Designing an antibody Fv against orotate phosphoribosyltransferase

A leucine on a β-strand of orotate phosphoribosyltransferase, an enzyme of pyrimidine biosynthesis, lay within reach of both chains of the antibody Fv studied here. Around it were tyrosines, charged side chains and stretches of accessible backbone. Every structure and every effect on binding described below was a computational prediction rather than a measurement.

The target sequence was: MPVNPEYRSRLLELIRREAVRLGEVKLSKGSTSPYYIDCRMVTTHPEGAFLLGEVILDMLEGMAVDAIGGPTLGADPIVGAVCYASYCRNRPLPGFIVRKAAKEHGLQKMIEGHLRPGANVVVVEDVLTTGGSVLEAIGEIVKAGGKVVQIIGIVDRLQGARERFEAAGHRFTPIFTKTDLGLQ

The starting Fv was: VH: EVQLLESGGGVVQPGGSLRLSCAASGFTFSRSVMNWVRQAPGRGLEWVSAILFNGATTYYADSVKGRFTISRDNSKNTLYLQMNSLRAEDTAVYYCAKFGPDEGSDDPSRYTNYWGQGTLVTVSS VL: DIVMTQSPLSLPVTPGEPASISCRSSQSLYNDIVGNALDWYLQKPGQSPQLLIYLASNRASGVPDRFSGSGSGTDFTLKISRVEAEDVGVYYCMQTFPNVFTFGQGTRLEIK

The predicted pose of the binder on its target:
């Protein structure tokens, strides 16, 4: 079933209004940008959470998925929104979170929440630049026995993340690119 | 050499309209965020409006929302400001400005802003 | 809206002496994506403004190293280690986060 076009359009407008901001930012490879995207302004927004849950579940329709997760903190509210929407649809999809590090406790648990060995997993992230943090999270998911079947980003800045994910053998589907937002 | 040249200023009565233009050269206009900034005589600087790359995303100061419209034509390297319902407090020199680097730039020499010379708008009753 | 407050508003300085200008914001300008979103500008007499410092502490291209910026959150400082005659003008801080841009009211630097 295709993504609800009204919900997708409302999500685009909310991202333009709330998440796209003026400001000089240094990108991870030393290049710069005169704007930044803070998708937390959408992922913690009540309408944003609703729309993301619905849009992402529509994108997953027909796929065999056992869990949804991603790297903290960008993925955390997305995972929550999808978990909630999945329960409302009577098709529950449990979630998990991948930590950056657990150095200070000596305990090396990198996955929090619901991930079982052998699970088919969707990985989410709010803004993709180079994809490095997602690939690190995928490394931890694979160590825990997860099988990544899809990567979904809210916004792809078109800075090489797709190429890296595909070179690593992963399917990537952003909801929007920077071009869809009118930023190129 | 970067150049920004404003035009279209003049004297107008309250409630009137003006359209400012800014001709740009010496940089990749389509990859730059463009701005209008104004300065009332003897006063400080006030940012007015900004527009991203293809014109789809715009920002306005509260003092001008609903009255001013920023636009750009990337094929002509030109920035515009349509000013409607002008008020006496809109009297100022209006500068066209490029803030920050071009999108995706890795050239440190581009970490400077460029400003035009300004065009005077006078709103007098 | 963020209010940007500069002090002093007038700064007479003897050539060769240091100068310091303060800028305070009504809200933190720190953002974990951008850093400290504050720029410093100089408007020399009869000229358009020029960028001096971006993101609190980075000198713009062509700016002499006698200019430095520091601070974080709500409190920022521009320092000139030795004032020269060419440094005369009005200094503005400008916030670039979280909303649209806002300038301070300006600090007029003059030679005594």
């Amino acid at each position: 079933m295709p993504v609800n076009p009204e919900y997708r359009s409302r999500l685009l407008e909310l991202i333009r209004r709330e998440a796209v901001r003026l400001g000089e930012v240094k990108l991870s490879k030393g290049s710069t940008s005169p704007y930044y995207i803070d998708c937390r302004m959408v992922t913690t927004h009540p309408e944003g959470a609703f729309l993301l849950g619905e849009v992402i579940l529509d994108m997953l329709e027909g796929m065999a998925v056992d869990a949804i997760g991603g790297p903290t903190l960008g993925a955390d509210p997305i995972v929550g929104a999808v978990c909630y929407a999945s329960y409302c649809r009577n098709r529950p999809l449990p979630g998990f979170i991948v930590r950056k590090a657990a150095k200070e406790h000596g305990l090396q648990k990198m996955i929090e929440g619901h991930l079982r060995p052998g699970a088919n997993v969707v990985v989410v992230e709010d803004v993709l630049t180079t994809g490095g943090s997602v690939l690190e999270a995928i490394g931890e998911i694979v160590k825990a026995g997860g099988k990544v079947v899809q990567i979904i980003g809210i916004v792809d800045r078109l800075q090489g993340a797709r190429e890296r994910f595909e070179a690593a053998g992963h399917r990537f589907t952003p909801i929007f690119t920077k071009t869809d937002l009118g930023l190129q | 050499e970067v150049q920004l040249l404003e035009s279209g200023g003049g004297v107008v009565q309250p409630g009137g309209s003006l359209r400012l233009s800014c001709a740009a050269s010496g940089f990749t206009f389509s990859r730059s965020v463009m701005n209008w900034v104004r300065q009332a005589p003897g006063r400080g600087l006030e940012w007015v409006s900004a527009i991203l790359f293809n014109g789809a995303t715009t920002y306005y100061a509260d003092s001008v929302k609903g009255r001013f419209t920023i636009s750009r034509d990337n094929s002509k390297n030109t920035l515009y400001l349509q000013m409607n319902s002008l008020r006496a407090e809109d009297t100022a020199v209006y500068y066209c400005a490029k803030f920050g680097p071009d999108e995706g730039s890795d050239d440190p020499s581009r970490y400077t802003n460029y400003w035009g010379q300004g065009t005077l708008v006078t709103v007098s009753s | 809206d963020i209010v940007m407050t500069q002090s002093p508003l007038s700064l007479p300085v003897t050539p060769g002496e240091p100068a310091s200008i303060s800028c305070r914001s009504s809200q933190s300008l720190y953002n974990d994506i951008v850093g400290n979103a504050l720029d410093w500008y100089l408007q020399k007499p009869g000229q358009s403004p020029q960028l001096l410092i971006y993101l609190a502490s980075n000198r713009a291209s062509g700016v002499p190293d006698r200019f430095s910026g520091s601070g974080s959150g709500t409190d920022f400082t521009l320092k000139i280690s030795r004032v020269e005659a060419e440094d005369v003008g009005v200094y503005y801080c400008m916030q670039t986060f979280p909303n649209v841009f806002t300038f301070g009211q300006g600090t007029r630097l003059e030679i005594k």

Numbering runs sequentially along each chain and follows no antibody scheme. Binder residues are marked heavy or light, and unmarked residues belong to the target. In the starting model, heavy CDR-H2 and light CDR-L3 met at that leucine, Leu22. Heavy CDR-H3 ran alongside Thr32 and reached Arg157 and Lys178 through heavy Glu103, while light CDR-L1 faced Tyr36, Asp38 and Arg40. Each round was built on the current lead and compared with it, beginning with this design.

The first round introduced light V34L+T96I+P98K, and engagement with the target was predicted to be impaired. In CDR-L1, light Leu34 left Tyr36, against which the valine had rested, for Gly23. In CDR-L3, light Ile96 only grazed Leu22 and Gly23, like the threonine before it, and light Lys98 lost the proline's faint contact with Arg21 and Tyr36. The heavy chain gained hydrogen bonds to Arg16 but lost one to the Val20 backbone, along with the salt bridge to Arg157. The edits may have shifted the whole Fv, and none was kept.

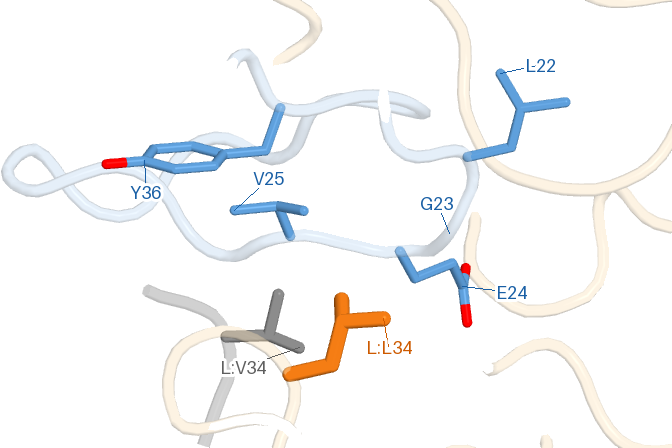
Light V34L is shown near Gly23 and Tyr36, with the old side chain gray, the new one orange and target residues blue, as in all close-ups. Each close-up shows one of several predicted models, with close polar atoms joined by dashes; the text counts only contacts that most of the models share.

For heavy F53Y + light F97W, the prediction was much poorer binding. Heavy Phe53 in CDR-H2 had lain against Pro34, Tyr35 and Leu183, and light Phe97 in CDR-L3 had just brushed Tyr36. The variant could not be placed reliably on the target. A hydroxyl in a nonpolar patch or a bulkier ring in CDR-L3 could each have been responsible, and the starting design remained the lead.

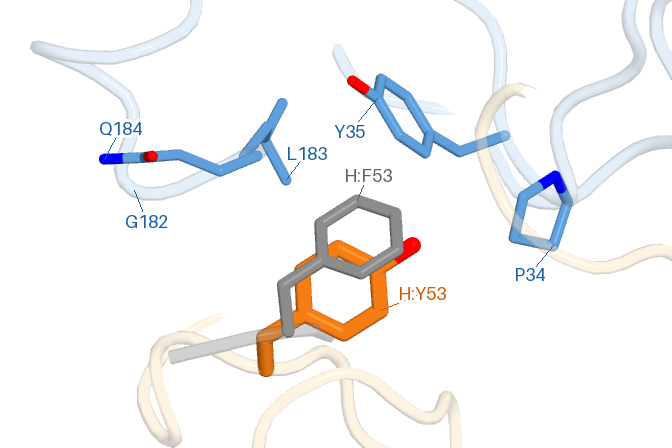
Heavy F53Y is shown with Pro34, Tyr35 and Leu183.

Benchmarked against the current lead, heavy F53L+G100F + light D32S came out higher in predicted binding. Heavy Gly100 in CDR-H3 had made no lasting contact, whereas the phenylalanine covered Leu22, Gly23, Glu24 and Pro34. Heavy Leu53 retained only Tyr35 among its predecessor's partners, and light Ser32 in CDR-L1 replaced a salt bridge to Arg40 with a hydrogen bond. Burying nonpolar surface under the new ring was a plausible source of the gain, although this round could not separate the edits. All three were carried forward.

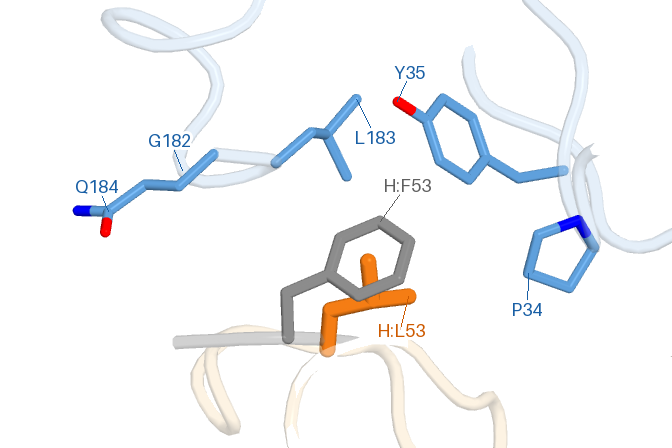
Heavy F53L is shown with Pro34, Tyr35 and Leu183.

Within the binder, heavy R31D+L52D+N54D greatly decreased the predicted affinity. Heavy Arg31 in CDR-H1 had sat near the like charge of Lys178. In CDR-H2, heavy Leu52 had touched Leu22 and Leu183, and heavy Asn54 had hydrogen-bonded to the Gly182 backbone. No dependable model of the complex emerged. A carboxylate between leucines would be costly to strip of water, but the other edits may also have contributed. The lead was unchanged.

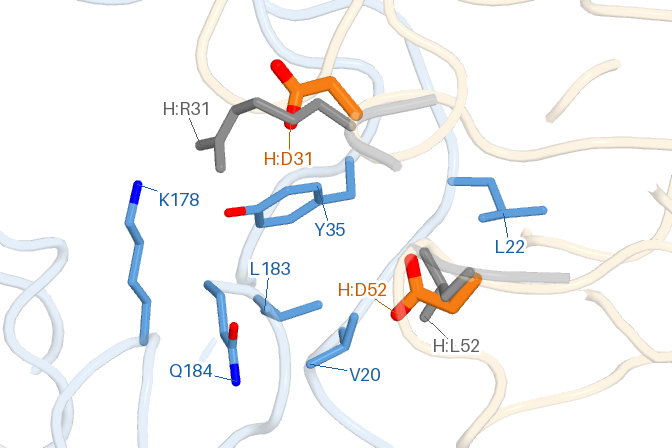
Heavy R31D and L52D are shown near Leu22, Lys178 and Leu183, with the variant laid onto the earlier design's pose.

When the binder took on heavy R31F alone, its predicted engagement was severely impaired. Replacing the arginine removed the apparent repulsion with Lys178, yet the binding arrangement became uncertain. The contacts did not explain this, and heavy Arg31 was retained.

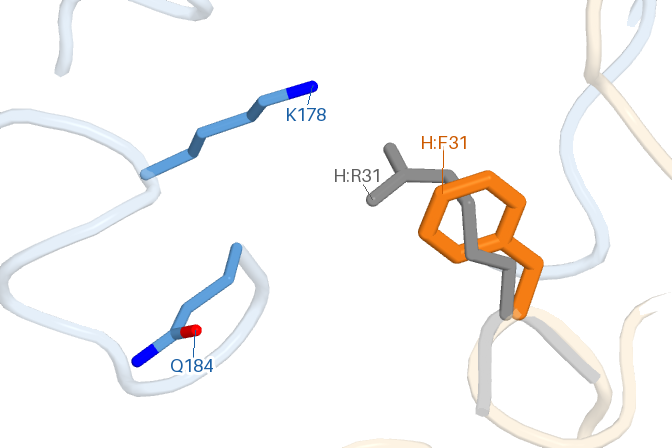
Heavy R31F is shown near Lys178 and Gln184, with the variant laid onto the earlier design's pose.

The heavy A56E+Y111F variant was expected to bind the target better. Heavy Ala56 in CDR-H2 had lacked a stable partner, and the longer, acidic glutamate formed a salt bridge with Arg16 on a target helix. Heavy Phe111 in CDR-H3 did not sustain the tyrosine's contact with Glu24. The new charge pair offered the readier explanation, though neither edit was tested alone. Both entered the lead.

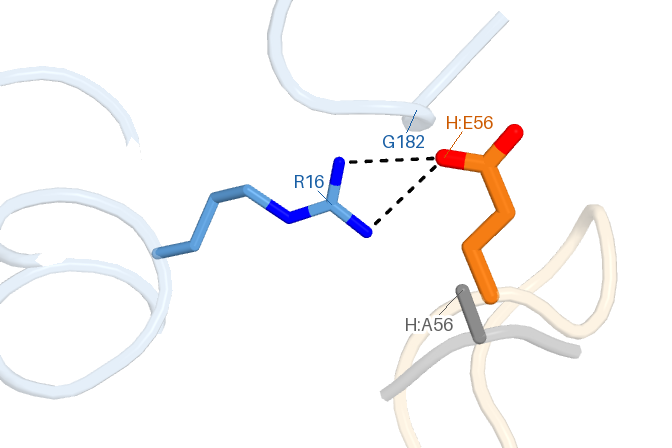
Heavy A56E is shown with Arg16 and Gly182.

Set against this lead, heavy L53F + light Y54L placed lower for predicted binding. The restored heavy Phe53 reached beyond Tyr35 to Pro34, Leu183 and Gln184, but neighbouring heavy Asn54 lost its hydrogen bond to Gly182. Light Leu54, in the framework, touched Glu24 as the tyrosine had. Broader contact thus did not ensure a better prediction, perhaps because the ring displaced its neighbour or because leucine covered Glu24 less well. Both edits were discarded.

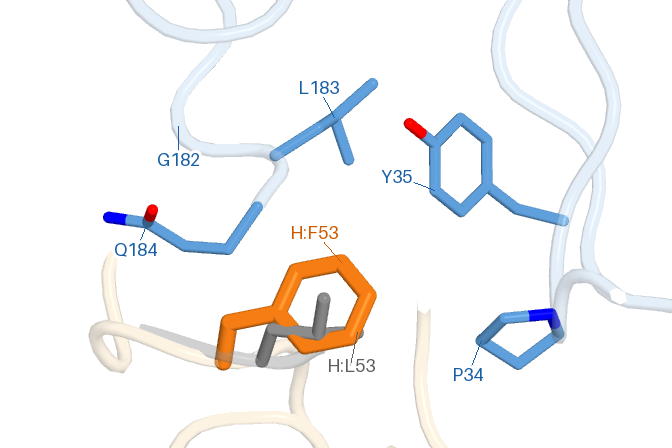
Heavy L53F is shown with Pro34, Tyr35, Leu183 and Gln184.

Together, heavy N54D+Y59R + light Y54R lowered the computed affinity. Heavy Asp54 stayed beside Gly182 without the backbone hydrogen bond, consistent with the loss of an amide donor. Heavy Arg59 in CDR-H2 gave up the tyrosine's contact with Leu22 and bonded to the backbone of Arg16 and Val20, while light Arg54 formed a salt bridge with Glu24. Elsewhere, light Asn31 and light Asn99 lost hydrogen bonds to Asp38 and Val20, respectively. The new polar contacts apparently failed to repay these losses, and the lead stood.

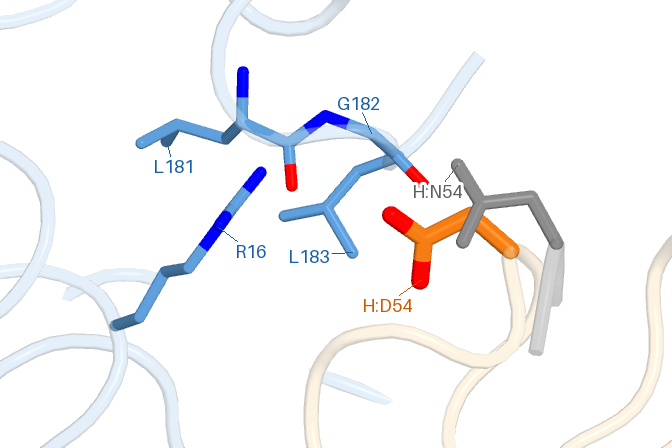
Heavy N54D is shown with Arg16, Leu181, Gly182 and Leu183.

With heavy F100T, engagement was predicted to be greatly impaired, and the modelling settled on no trustworthy complex. A short, polar threonine probably could not span the surface from Leu22 to Pro34 that the phenylalanine had covered. As a lone edit, it showed how much the lead depended on heavy Phe100, which stayed.

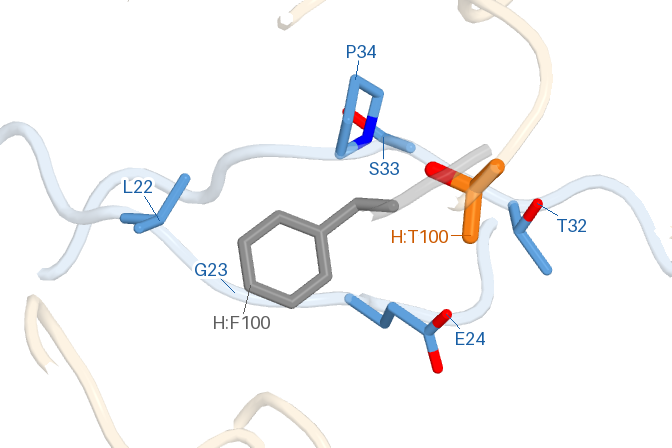
Heavy F100T is shown with Leu22, Gly23, Glu24 and Pro34.

In the case of heavy L52I+F100L + light N31T, modelled binding was far worse. Heavy Ile52 preserved the contacts with Leu22 and Leu183. Heavy Leu100 still met Gly23, Glu24 and Pro34 but no longer reached Leu22. Light Thr31 in CDR-L1 lost the asparagine's hydrogen bond to Asp38 and only skimmed Tyr36. The salt bridge from heavy Glu103 to Arg157 also disappeared, and light Asp39 came close to the like charge of Glu24. Similar side chains seemed insufficient here, though the cost could not be apportioned, and the variant was dropped.

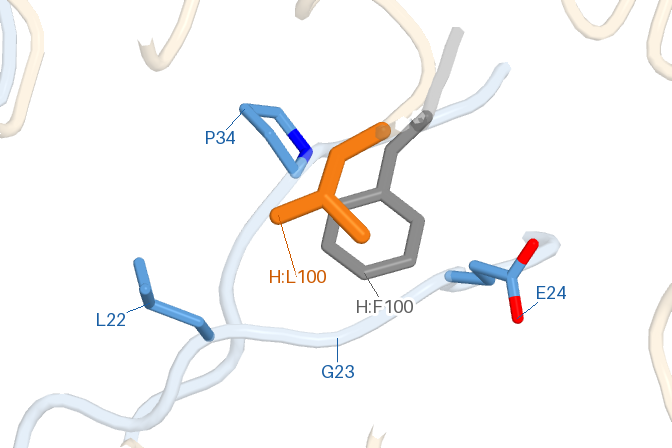
Heavy F100L is shown with Leu22, Gly23, Glu24 and Pro34.

Compared with the current lead, light S32G+F101W fell far lower in predicted binding. Light Gly32 had no hydroxyl to maintain the hydrogen bond to Arg40. Light Trp101 in CDR-L3 rested on Leu22 as the phenylalanine had, but heavy Phe100 lost its own contact with that residue. The larger indole may have crowded a shared space, and the glycine may have loosened CDR-L1. Neither was adopted.

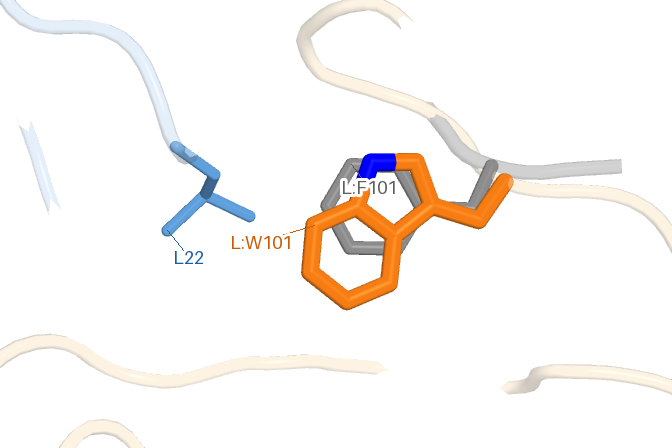
Light F101W is shown with Leu22.

The heavy F100E edit sharply reduced the predicted affinity and left the placement of the Fv unresolved. It put a carboxylate where the ring had lain against Leu22, Pro34 and the acidic Glu24. Charge repulsion may have added to the cost, but the result with threonine suggested that losing the large nonpolar group was enough. The lead was kept.

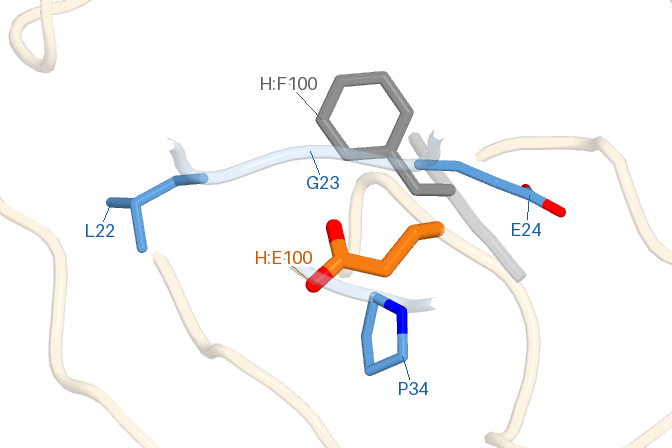
Heavy F100E is shown with Leu22, Gly23, Glu24 and Pro34.

Once the binder carried light F101T, its engagement was expected to be badly impaired. Light Phe101 had leaned on Leu22, and with threonine no credible complex was obtained. The small polar side chain probably left that leucine poorly covered, and the edit was rejected.

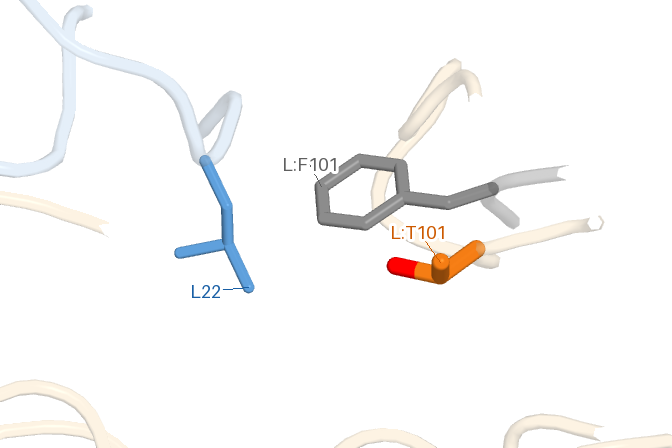
Light F101T is shown with Leu22.

The light F101L variant was predicted to bind worse, though the decline was smaller than with threonine. Light Leu101 still touched Leu22, but heavy Leu52 and heavy Phe100 both lost contact with it. Taken with the threonine and tryptophan variants, this suggested that phenylalanine had the size and shape to hold the nonpolar cluster around Leu22 together. It remained in the lead.

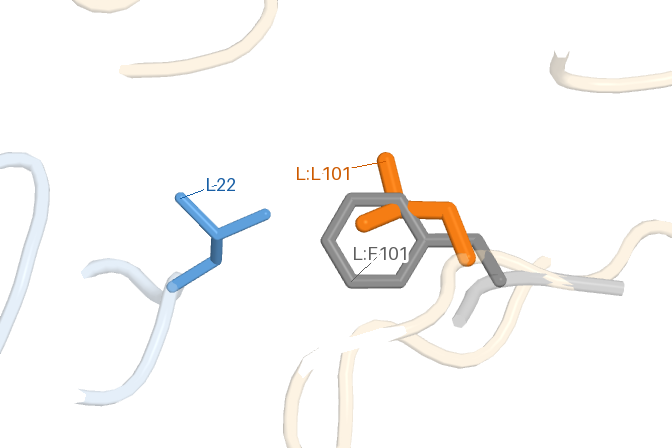
Light F101L is shown with Leu22.

Measured against the current lead by computation, heavy T57Y stood higher for binding. Heavy Thr57 in CDR-H2 had scarcely reached Arg16. The tyrosine lay against Arg16, Val20 and Leu183, and hydrogen-bonded to Arg16 and the Leu181 backbone. Nearby, heavy Leu52 gained contact with Tyr35 and heavy Leu53 with Leu183. A ring with a polar tip appeared well suited to this mixed surface, and here the gain belonged to a single edit, which was carried forward.

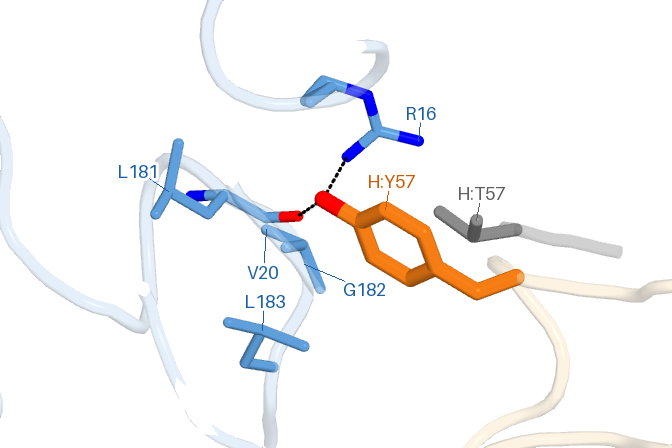
Heavy T57Y is shown with Arg16, Val20, Leu181 and Leu183.

The heavy Y59H edit left the predicted affinity about the same. Histidine kept the tyrosine's contact with Leu22, while contacts from heavy Arg31 to Gln184 and from light Asn99 to Arg21 lapsed. A smaller, more polar ring seemed adequate here, but it brought no advantage and the lead kept its tyrosine.

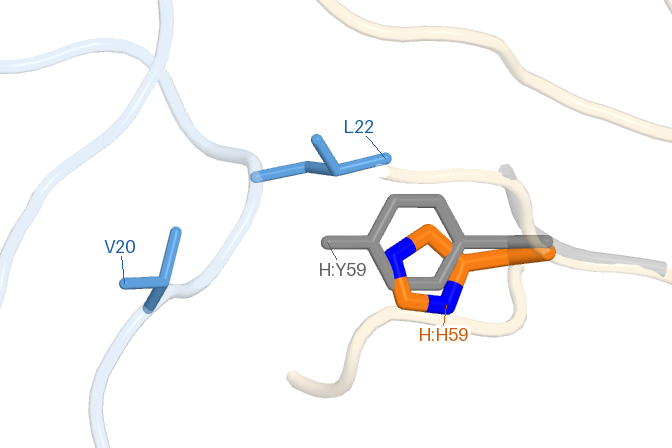
Heavy Y59H is shown with Val20 and Leu22.

The best design overall therefore carried heavy F53L+A56E+T57Y+G100F+Y111F + light D32S. It was predicted to bind far better than the starting Fv, and its interface was modelled with confidence. In this model, heavy Phe111 also rested against Glu24, Lys26 and Thr32.

Its sequence was: VH: EVQLLESGGGVVQPGGSLRLSCAASGFTFSRSVMNWVRQAPGRGLEWVSAILLNGEYTYYADSVKGRFTISRDNSKNTLYLQMNSLRAEDTAVYYCAKFFPDEGSDDPSRFTNYWGQGTLVTVSS VL: DIVMTQSPLSLPVTPGEPASISCRSSQSLYNSIVGNALDWYLQKPGQSPQLLIYLASNRASGVPDRFSGSGSGTDFTLKISRVEAEDVGVYYCMQTFPNVFTFGQGTRLEIK

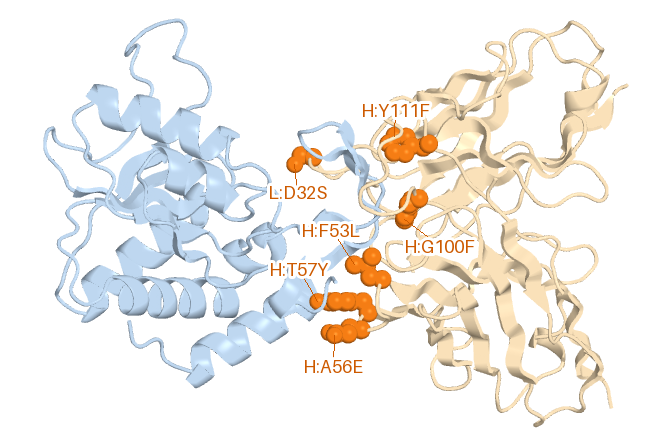
The whole final complex is shown with the target pale blue, the binder pale orange and side chains that differ from the start as orange spheres.

For this target, the predictions favored a nonpolar enclosure around Leu22, with phenylalanines at heavy 100 and light 101, leucine at heavy 52, and tyrosine or histidine at heavy 59. They favored tyrosine at heavy 57 to cover Val20 and Leu183 while bonding to Arg16. Glutamate at heavy 56, leucine at heavy 53 and serine at light 32 were favored only in combination with other edits. The best model also retained backbone pairing between heavy CDR-H3 and Thr32, salt bridges from heavy Glu103 to Arg157 and Lys178, and hydrogen bonds from heavy Asn54 to Gly182 and light Asn31 to Asp38. The predictions argued against small or charged replacements for heavy Phe100, smaller side chains at light 101, and removing heavy Arg31 merely because it lay near a like charge. They also disfavored variants that gained new contacts while disturbing the packing around Leu22 or the hydrogen bonds beside it.